# Nanobody variants against an MmcQ/YjbR family DNA-binding protein

Target, an MmcQ/YjbR family DNA-binding protein: MDRKELEEFIQTAYETEPDRPWAKYPDYLVFRHRKNKKWFALLMNVPANKLGLQGEEGLDIVNLKCDPVLVSSLCREPGFFPAYHMSKTKWISVALDGTVPEDQIRMLLDMSFEATREKNRH

Starting nanobody: QVQLVESGGGMVQPGGSLRLSCAASGFTDPGPFEAWVRRAPGKGPEWVSTINVRDGRTYYADSVKGRFTISRDNAKNTLYLQMNSLKPEDTALYYCARRAYVDYSGSYDSEWYWGQGTQVTVSS

This is the structural model for those sequences.
Amino acid sequence: MDRKELEEFIQTAYETEPDRPWAKYPDYLVFRHRKNKKWFALLMNVPANKLGLQGEEGLDIVNLKCDPVLVSSLCREPGFFPAYHMSKTKWISVALDGTVPEDQIRMLLDMSFEATREKNRH
Amino acid sequence: QVQLVESGGGMVQPGGSLRLSCAASGFTDPGPFEAWVRRAPGKGPEWVSTINVRDGRTYYADSVKGRFTISRDNAKNTLYLQMNSLKPEDTALYYCARRAYVDYSGSYDSEWYWGQGTQVTVSS
Repeated sequence: MDRKELEEFIQTAYETEPDRPWAKYPDYLVFRHRKNKKWFALLMNVPANKLGLQGEEGLDIVNLKCDPVLVSSLCREPGFFPAYHMSKTKWISVALDGTVPEDQIRMLLDMSFEATREKNRH
Repeated sequence: QVQLVESGGGMVQPGGSLRLSCAASGFTDPGPFEAWVRRAPGKGPEWVSTINVRDGRTYYADSVKGRFTISRDNAKNTLYLQMNSLKPEDTALYYCARRAYVDYSGSYDSEWYWGQGTQVTVSS
């Protein structure tokens, strides 16, 4: 799954539009819940060496909210990294270059959405 | 108090089968995701399988796909992992995990709760 496919999937599946909160990085997108405004997905393009890889080529990633134990588990697999730019114990960075199976990206996306949604009415 | 208790581990020869169980209690607002994670000797945790109990969707790590089956008995509030065609590399401590929302002081958070694990040993 690449970045464009993921953007289209998120907009359709969760019926939401992205925000661009950083003028310096116009291609960085945030998806958030309509009700509580919490972030559930952040799309970025980051240099590979910022993720512990070789080289300076940009890599499309998505940051998703993820349990610390699951972060520790997945970050030993190809295409998963401790979150860039966000809490490394509560978020995970996932490569959008085809390394990670699409169904795992969708599972993690659903988990992040569920973890950040409003569950009870206040 | 929330509690997860794994059972069904043991020793088995390569090619054998085991069924792990995870009994849950004390959850008042469970989320839809339940999972198995394993930890092999000298290694960190490895995600194995996840089920979304709301819609029945299942997910597997590539290393176990086609050999392991995650399932749930809602009446018993019990998660299962059927492990077939076991290999020596499946030797690990297997944990079940359940995501649930915890209401404390009006705060609304989502957390994963983990059990103590059950040992699976596959050796010839």

The site was mostly helical, with a hydrophobic patch (target V69, L70, L74, M107, M111) bordered by acids (target D67, D103, D110, E114). Binder F33, W47, T50, W112 and W114 covered the patch, and binder R54 paired with target E114.

All structures and outcomes here were computed predictions, and none was measured at the bench. Numbering is sequential along each chain and follows no antibody scheme. Mutations were always in the binder, and each variant was built on and compared with the template, the best design up to that point.

## CDR2 and neighboring loops at the acidic edge

The first variant changed D to T at position 55, a CDR2 residue with no stable target contact. Predicted binding was much stronger, and this became the template. T55 only grazed target E114, but the pose shifted: binder N52 gained hydrogen bonds to target D110 and E114, and binder R57 to the backbone of target A13. Removing a negative charge probably let the loop approach the acidic helix.

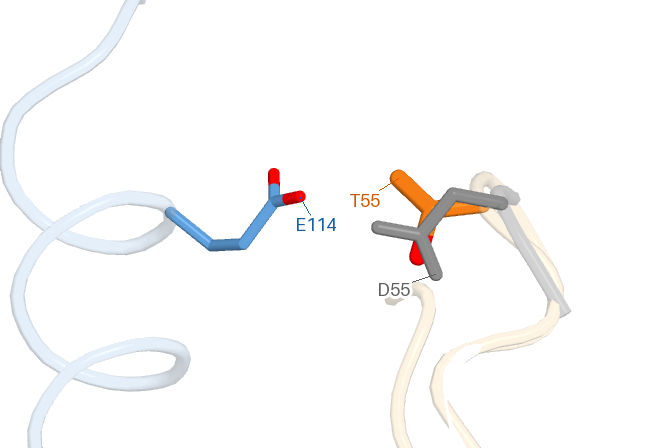
D to T at position 55 near target E114, with the old binder overlaid on the new pose (old side chain gray, new orange, target residues blue). Here and below, any dashes link polar atoms that lie close in one sampled model; the text counts only contacts that most of the models share.

Next came D to Y at position 29, F to H at position 33 and T to R at position 55. D29 had no lasting partner, F33 lay against target D110, M111 and E114, and T55 brushed E114. Predicted affinity was far lower. H33 kept those neighbors and hydrogen-bonded to target D110, and R55 reached target Y14, but binder N52 lost its bond to E114. A more polar ring may have suited target M111 poorly, though no mutation was isolated.

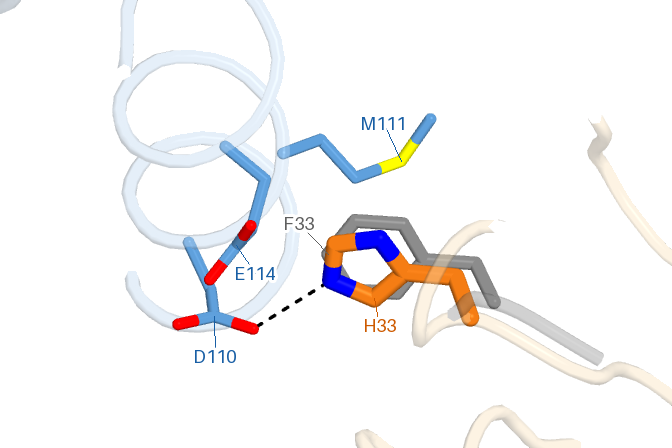
F to H at position 33, with target D110, M111 and E114.

N to H at position 52 replaced the amide bonded to target D110 and E114. It was computed to be strongly unfavorable. The nanobody could not be placed reliably, perhaps because a rigid ring could not reproduce the amide's hydrogen-bond geometry.

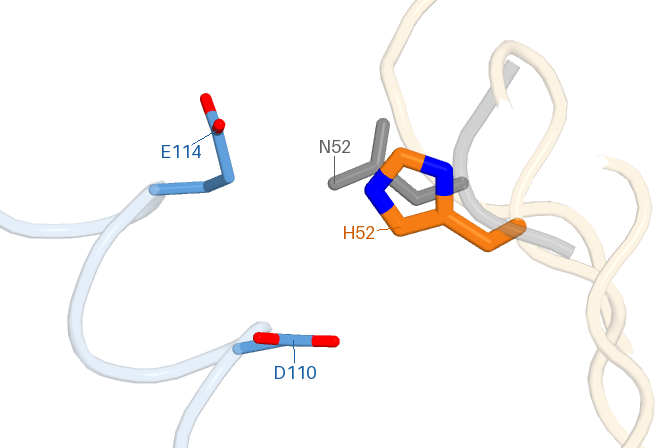
N to H at position 52, with target D110 and E114.

One variant combined R to V at position 57, R to H at position 99 and Y to W at position 101. R57 had bonded to target A13 and D110, R99 had paired with target D67, and Y101 had skimmed target E114 and K119. Predicted binding was weaker. In a shifted pose, V57 had no steady partner, H99 met target E114 and A115, and W101 met target A115 and R117. The new packing apparently did not repay the arginines' lost salt bridges.

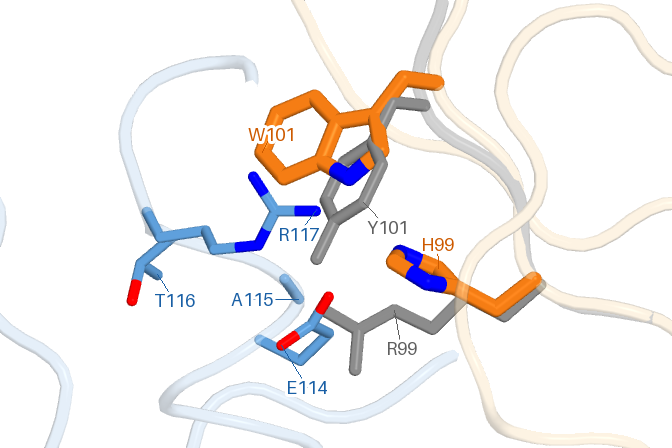
Y to W at position 101 and R to H at position 99 near target E114 through R117, with the old binder overlaid on the new pose.

T to R at position 50, R to K at position 54 and Y to M at position 101 followed. T50 had rested on target M107, R54 had engaged target E114 and R117, and Y101 had lightly touched target E114 and K119. Predicted affinity fell sharply. No dependable pose emerged to explain it, although a long charged side chain beside the hydrophobic patch was a plausible liability.

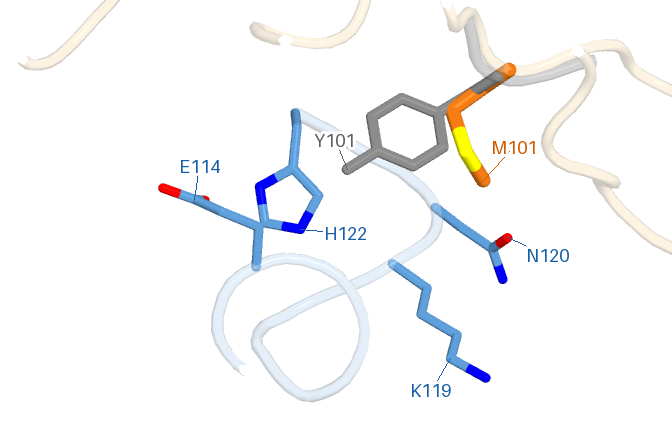
Y to M at position 101, overlaid on the earlier pose near target E114, K119, N120 and H122.

Another variant carried N to S at position 52, T to V at position 55 and Y to F at position 108. Of these residues, only N52 had firm contacts, with target D110 and E114. The set was computed to be highly unfavorable. Its pose was uncertain, so a serine too short to reach both acids remained only a guess.

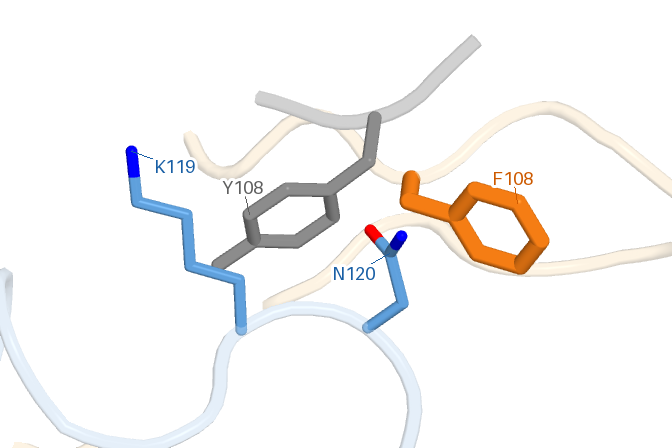
Y to F at position 108, overlaid on the earlier pose near target K119 and N120.

N to R at position 52 was joined by R to M at position 99 and S to A at position 110. N52 had bonded to target D110 and E114, while binder R99 and S110 both held target D67. Predicted binding was stronger, and all three mutations entered the template. As the pose shifted, R52 formed salt bridges with both of N52's partners, M99 settled against target M111, E114 and A115, and binder A110 made only light contact. Framework P45 gained contacts with target V69, S72 and S73. Together these probably outweighed the loss of binder R54's salt bridge.

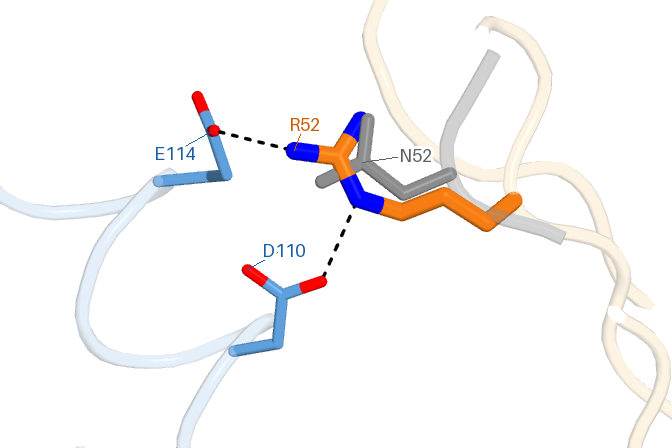
N to R at position 52, with target D110 and E114.

## CDR2 and CDR3 around the rim

R to D at position 57 was paired with Y to Q at position 108. R57 had sat near the like-charged target R106, and Y108 against target K119. Predicted affinity was essentially unchanged, so the template stayed. D57 found no steady partner and Q108 grazed target R117 and K119, suggesting that neither position contributed much in this pose.

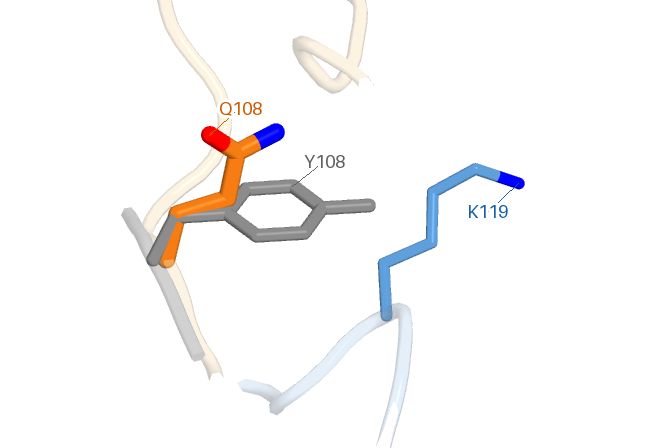
Y to Q at position 108, with target K119.

The next mutations were T to A at position 50, Y to H at position 59 and Y to L at position 108. T50 had touched target M107 and M111, Y59 target D103 and M107, and Y108 target K119. Predicted binding was far weaker. No trustworthy pose was obtained, but shrinking both residues over M107 may have left the patch poorly covered.

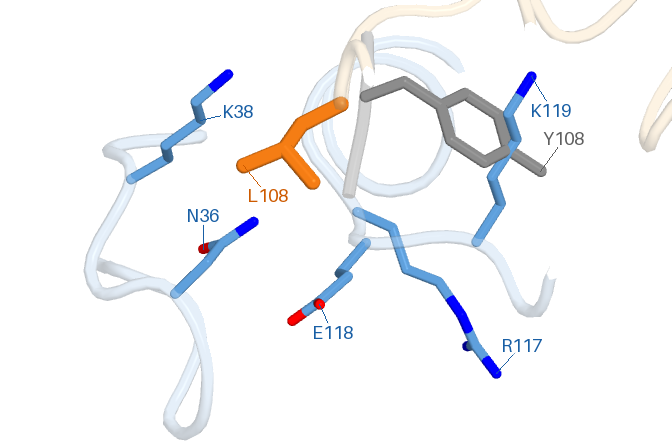
Y to L at position 108, with target N36, K38, R117, E118 and K119.

D to E at position 29 and Y to W at position 59 altered a salt bridge with target R121 and a ring lying on target D103 and M107. The pair was computed to be about neutral and was not kept. W59 preserved the packing and added hydrogen bonds to target D103, while E29 merely brushed target K119. Gains and losses may have canceled.

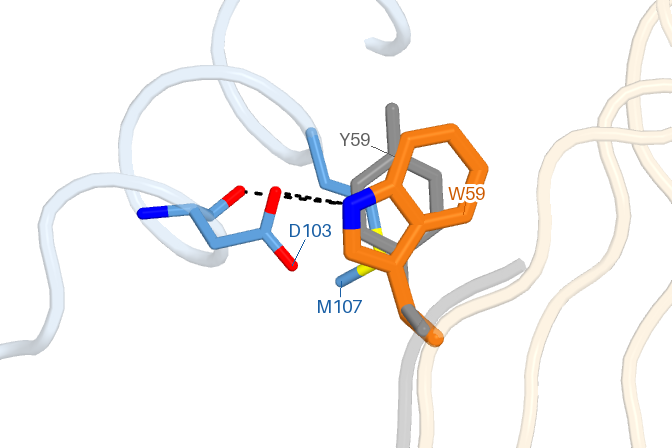
Y to W at position 59, with target D103 and M107.

## Aromatic residues over the hydrophobic patch

W to N at position 112 replaced a ring spanning target D67, L70 and M111. Predicted affinity was lower. N112 hydrogen-bonded to D67 but reached neither hydrophobic residue, so the polar bond seemed a poor trade for broad nonpolar coverage.

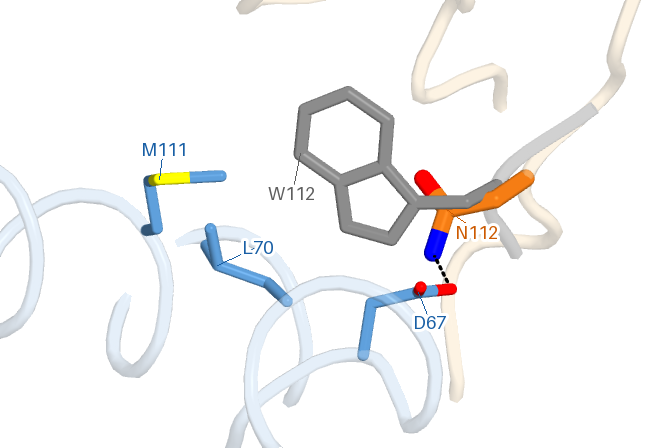
W to N at position 112, with target D67, L70 and M111.

F to I at position 33 changed only the residue lying across target D110, M111 and E114. Predicted binding was much weaker. I33 touched the same residues, so its own contacts did not explain the drop. Elsewhere, binder W112 lost target L70 and binder Y101 lost its bond to E114, suggesting that the flat ring helped seat neighboring loops.

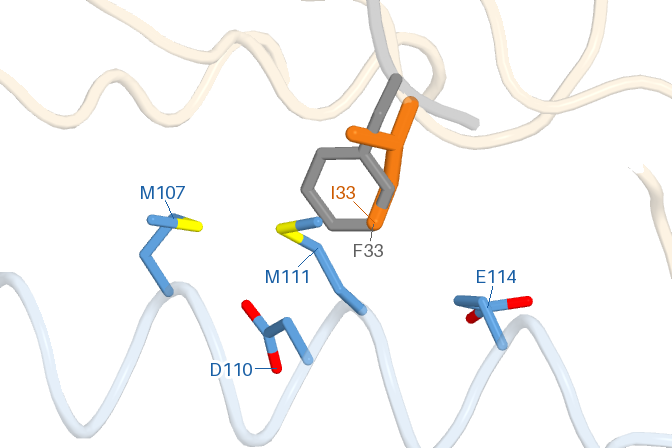
F to I at position 33, with target M107, D110, M111 and E114.

F to W at position 33, Y to L at position 108 and W to K at position 112 came together. F33 and W112 had flanked target M111, and Y108 had leaned on target K119. The combination was computed to be very unfavorable. The pose moved: K112 paired with target D67 but left L70 and M111, W33 lost target E114, and L108 lost steady contact. Disturbed packing around M111 was a likely cause.

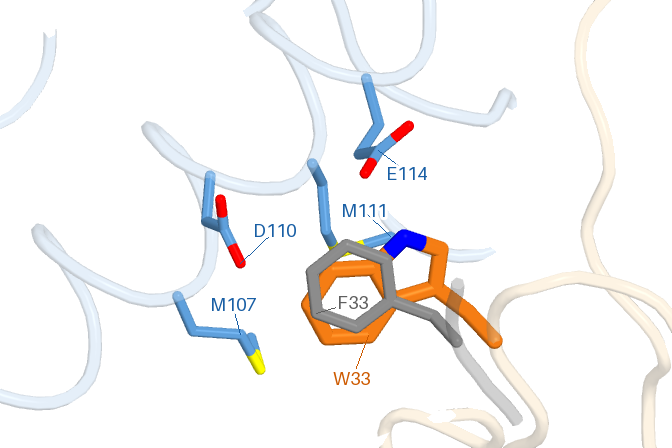
F to W at position 33, with target M107, D110, M111 and E114.

F to I at position 33 was then combined with T to W at position 50, where threonine had contacted target M107 and M111. Predicted affinity was far lower, and the pose was unresolved. Because I33 alone had already been costly, the tryptophan's share could not be judged.

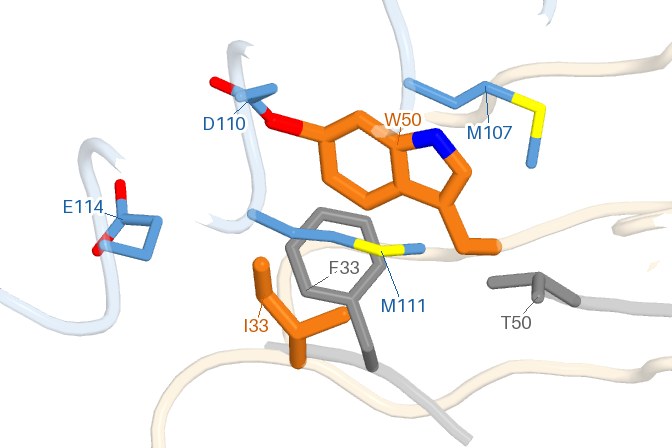
F to I at position 33 and T to W at position 50, with target M107, D110, M111 and E114.

## The CDR3 tip and the CDR2 face

S to D at position 107 put a charge where serine had touched target E118. Predicted binding hardly moved, and the template was retained. Binder D107 grazed target K38, while binder D109 gained target T116 and binder Y108 lost target K119. The loop seemed to exchange one peripheral contact for another.

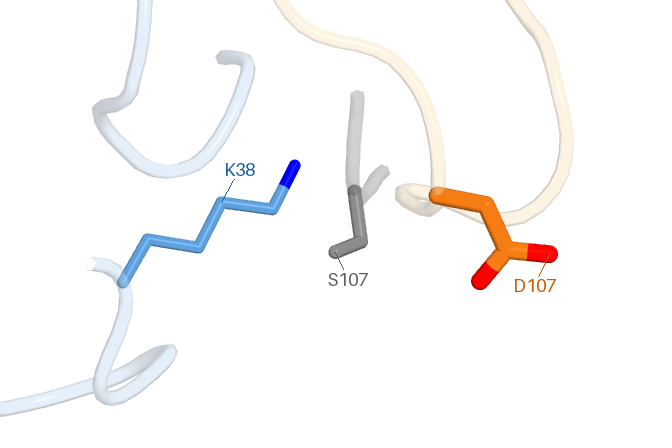
S to D at position 107 near target K38, with the old binder overlaid on the new pose.

R to I at position 52 accompanied S to T at position 107. R52 had bridged target D110 and E114, and S107 had met target E118. Predicted binding weakened greatly. I52 still lay against both acids, T107 had no stable contact, and binder F33 lost part of its packing. Binder R54 and R57 picked up salt bridges, but covering carboxylates with a nonpolar side chain was probably expensive.

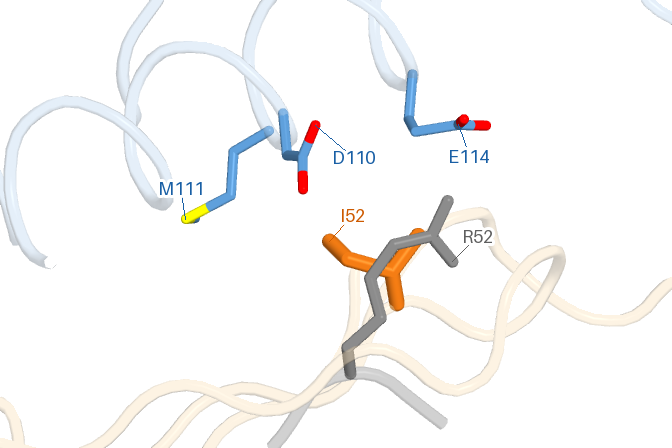
R to I at position 52, with target D110, M111 and E114.

R to N at position 52 accompanied D to E at position 109. R52 had paired with target D110 and E114, and D109 with target K38. Predicted affinity was higher, and this variant became the template. N52 hydrogen-bonded to target D110, binder R54 regained target E114, and E109 paired with target K65. The binder's own K65 also formed a salt bridge with target D103. Charge pairing may have been better distributed, though neither mutation could be credited alone.

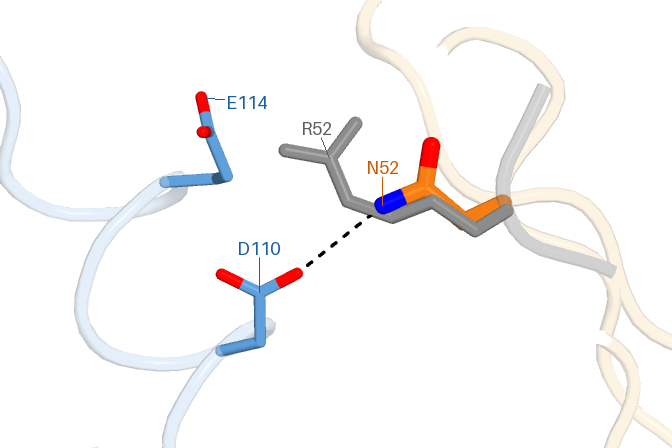
R to N at position 52, with target D110 and E114.

T to Y at position 50 enlarged the residue facing target M107 and M111. It was computed to be strongly unfavorable. Y50 still touched both methionines, but binder W47 lost target L74, Q104 and its backbone hydrogen bond to S73. The bulky ring probably pried the framework away.

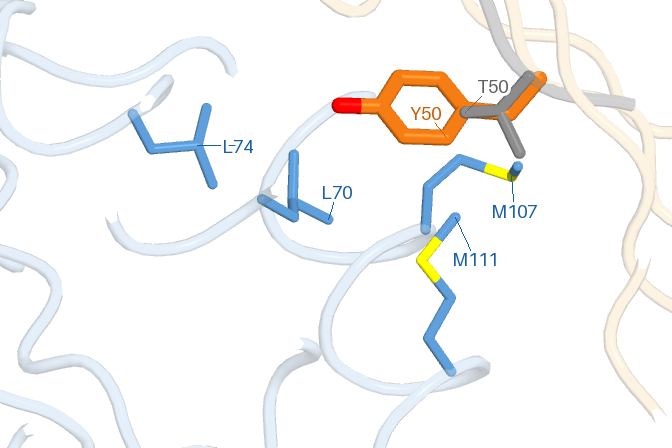
T to Y at position 50, with target L70, L74, M107 and M111.

## The whole interface

The best design carried D to T at position 55, R to M at position 99, D to E at position 109 and S to A at position 110. Its predicted binding was far stronger than that of the start, and its interface was modeled with confidence.

Final nanobody: QVQLVESGGGMVQPGGSLRLSCAASGFTDPGPFEAWVRRAPGKGPEWVSTINVRTGRTYYADSVKGRFTISRDNAKNTLYLQMNSLKPEDTALYYCARMAYVDYSGSYEAEWYWGQGTQVTVSS

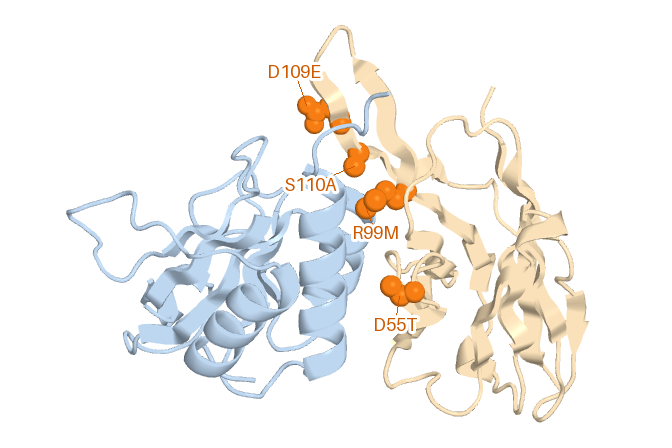
The final complex, with the target pale blue, the binder pale orange and side chains that differ from the start as orange spheres.

The predictions favored a closely fitted core over the target's hydrophobic patch: phenylalanine at binder position 33, tryptophan at 112 and a compact threonine at 50. Framework P45, W47 and W114 extended that surface, though they were never varied. At the acidic edge, the predictions favored asparagine or arginine at binder position 52 to donate hydrogen bonds, and neutral threonine over aspartate at 55. Binder M99, E109 and A110 were favored as parts of combinations, while positions 29, 57, 59, 107 and 108 tolerated some substitutions.

The changes to avoid, by these predictions, were bulk at binder position 50, histidine and probably nonpolar residues at 52, negative charge at 55, and giving up F33 or W112, even for a new hydrogen bond or salt bridge.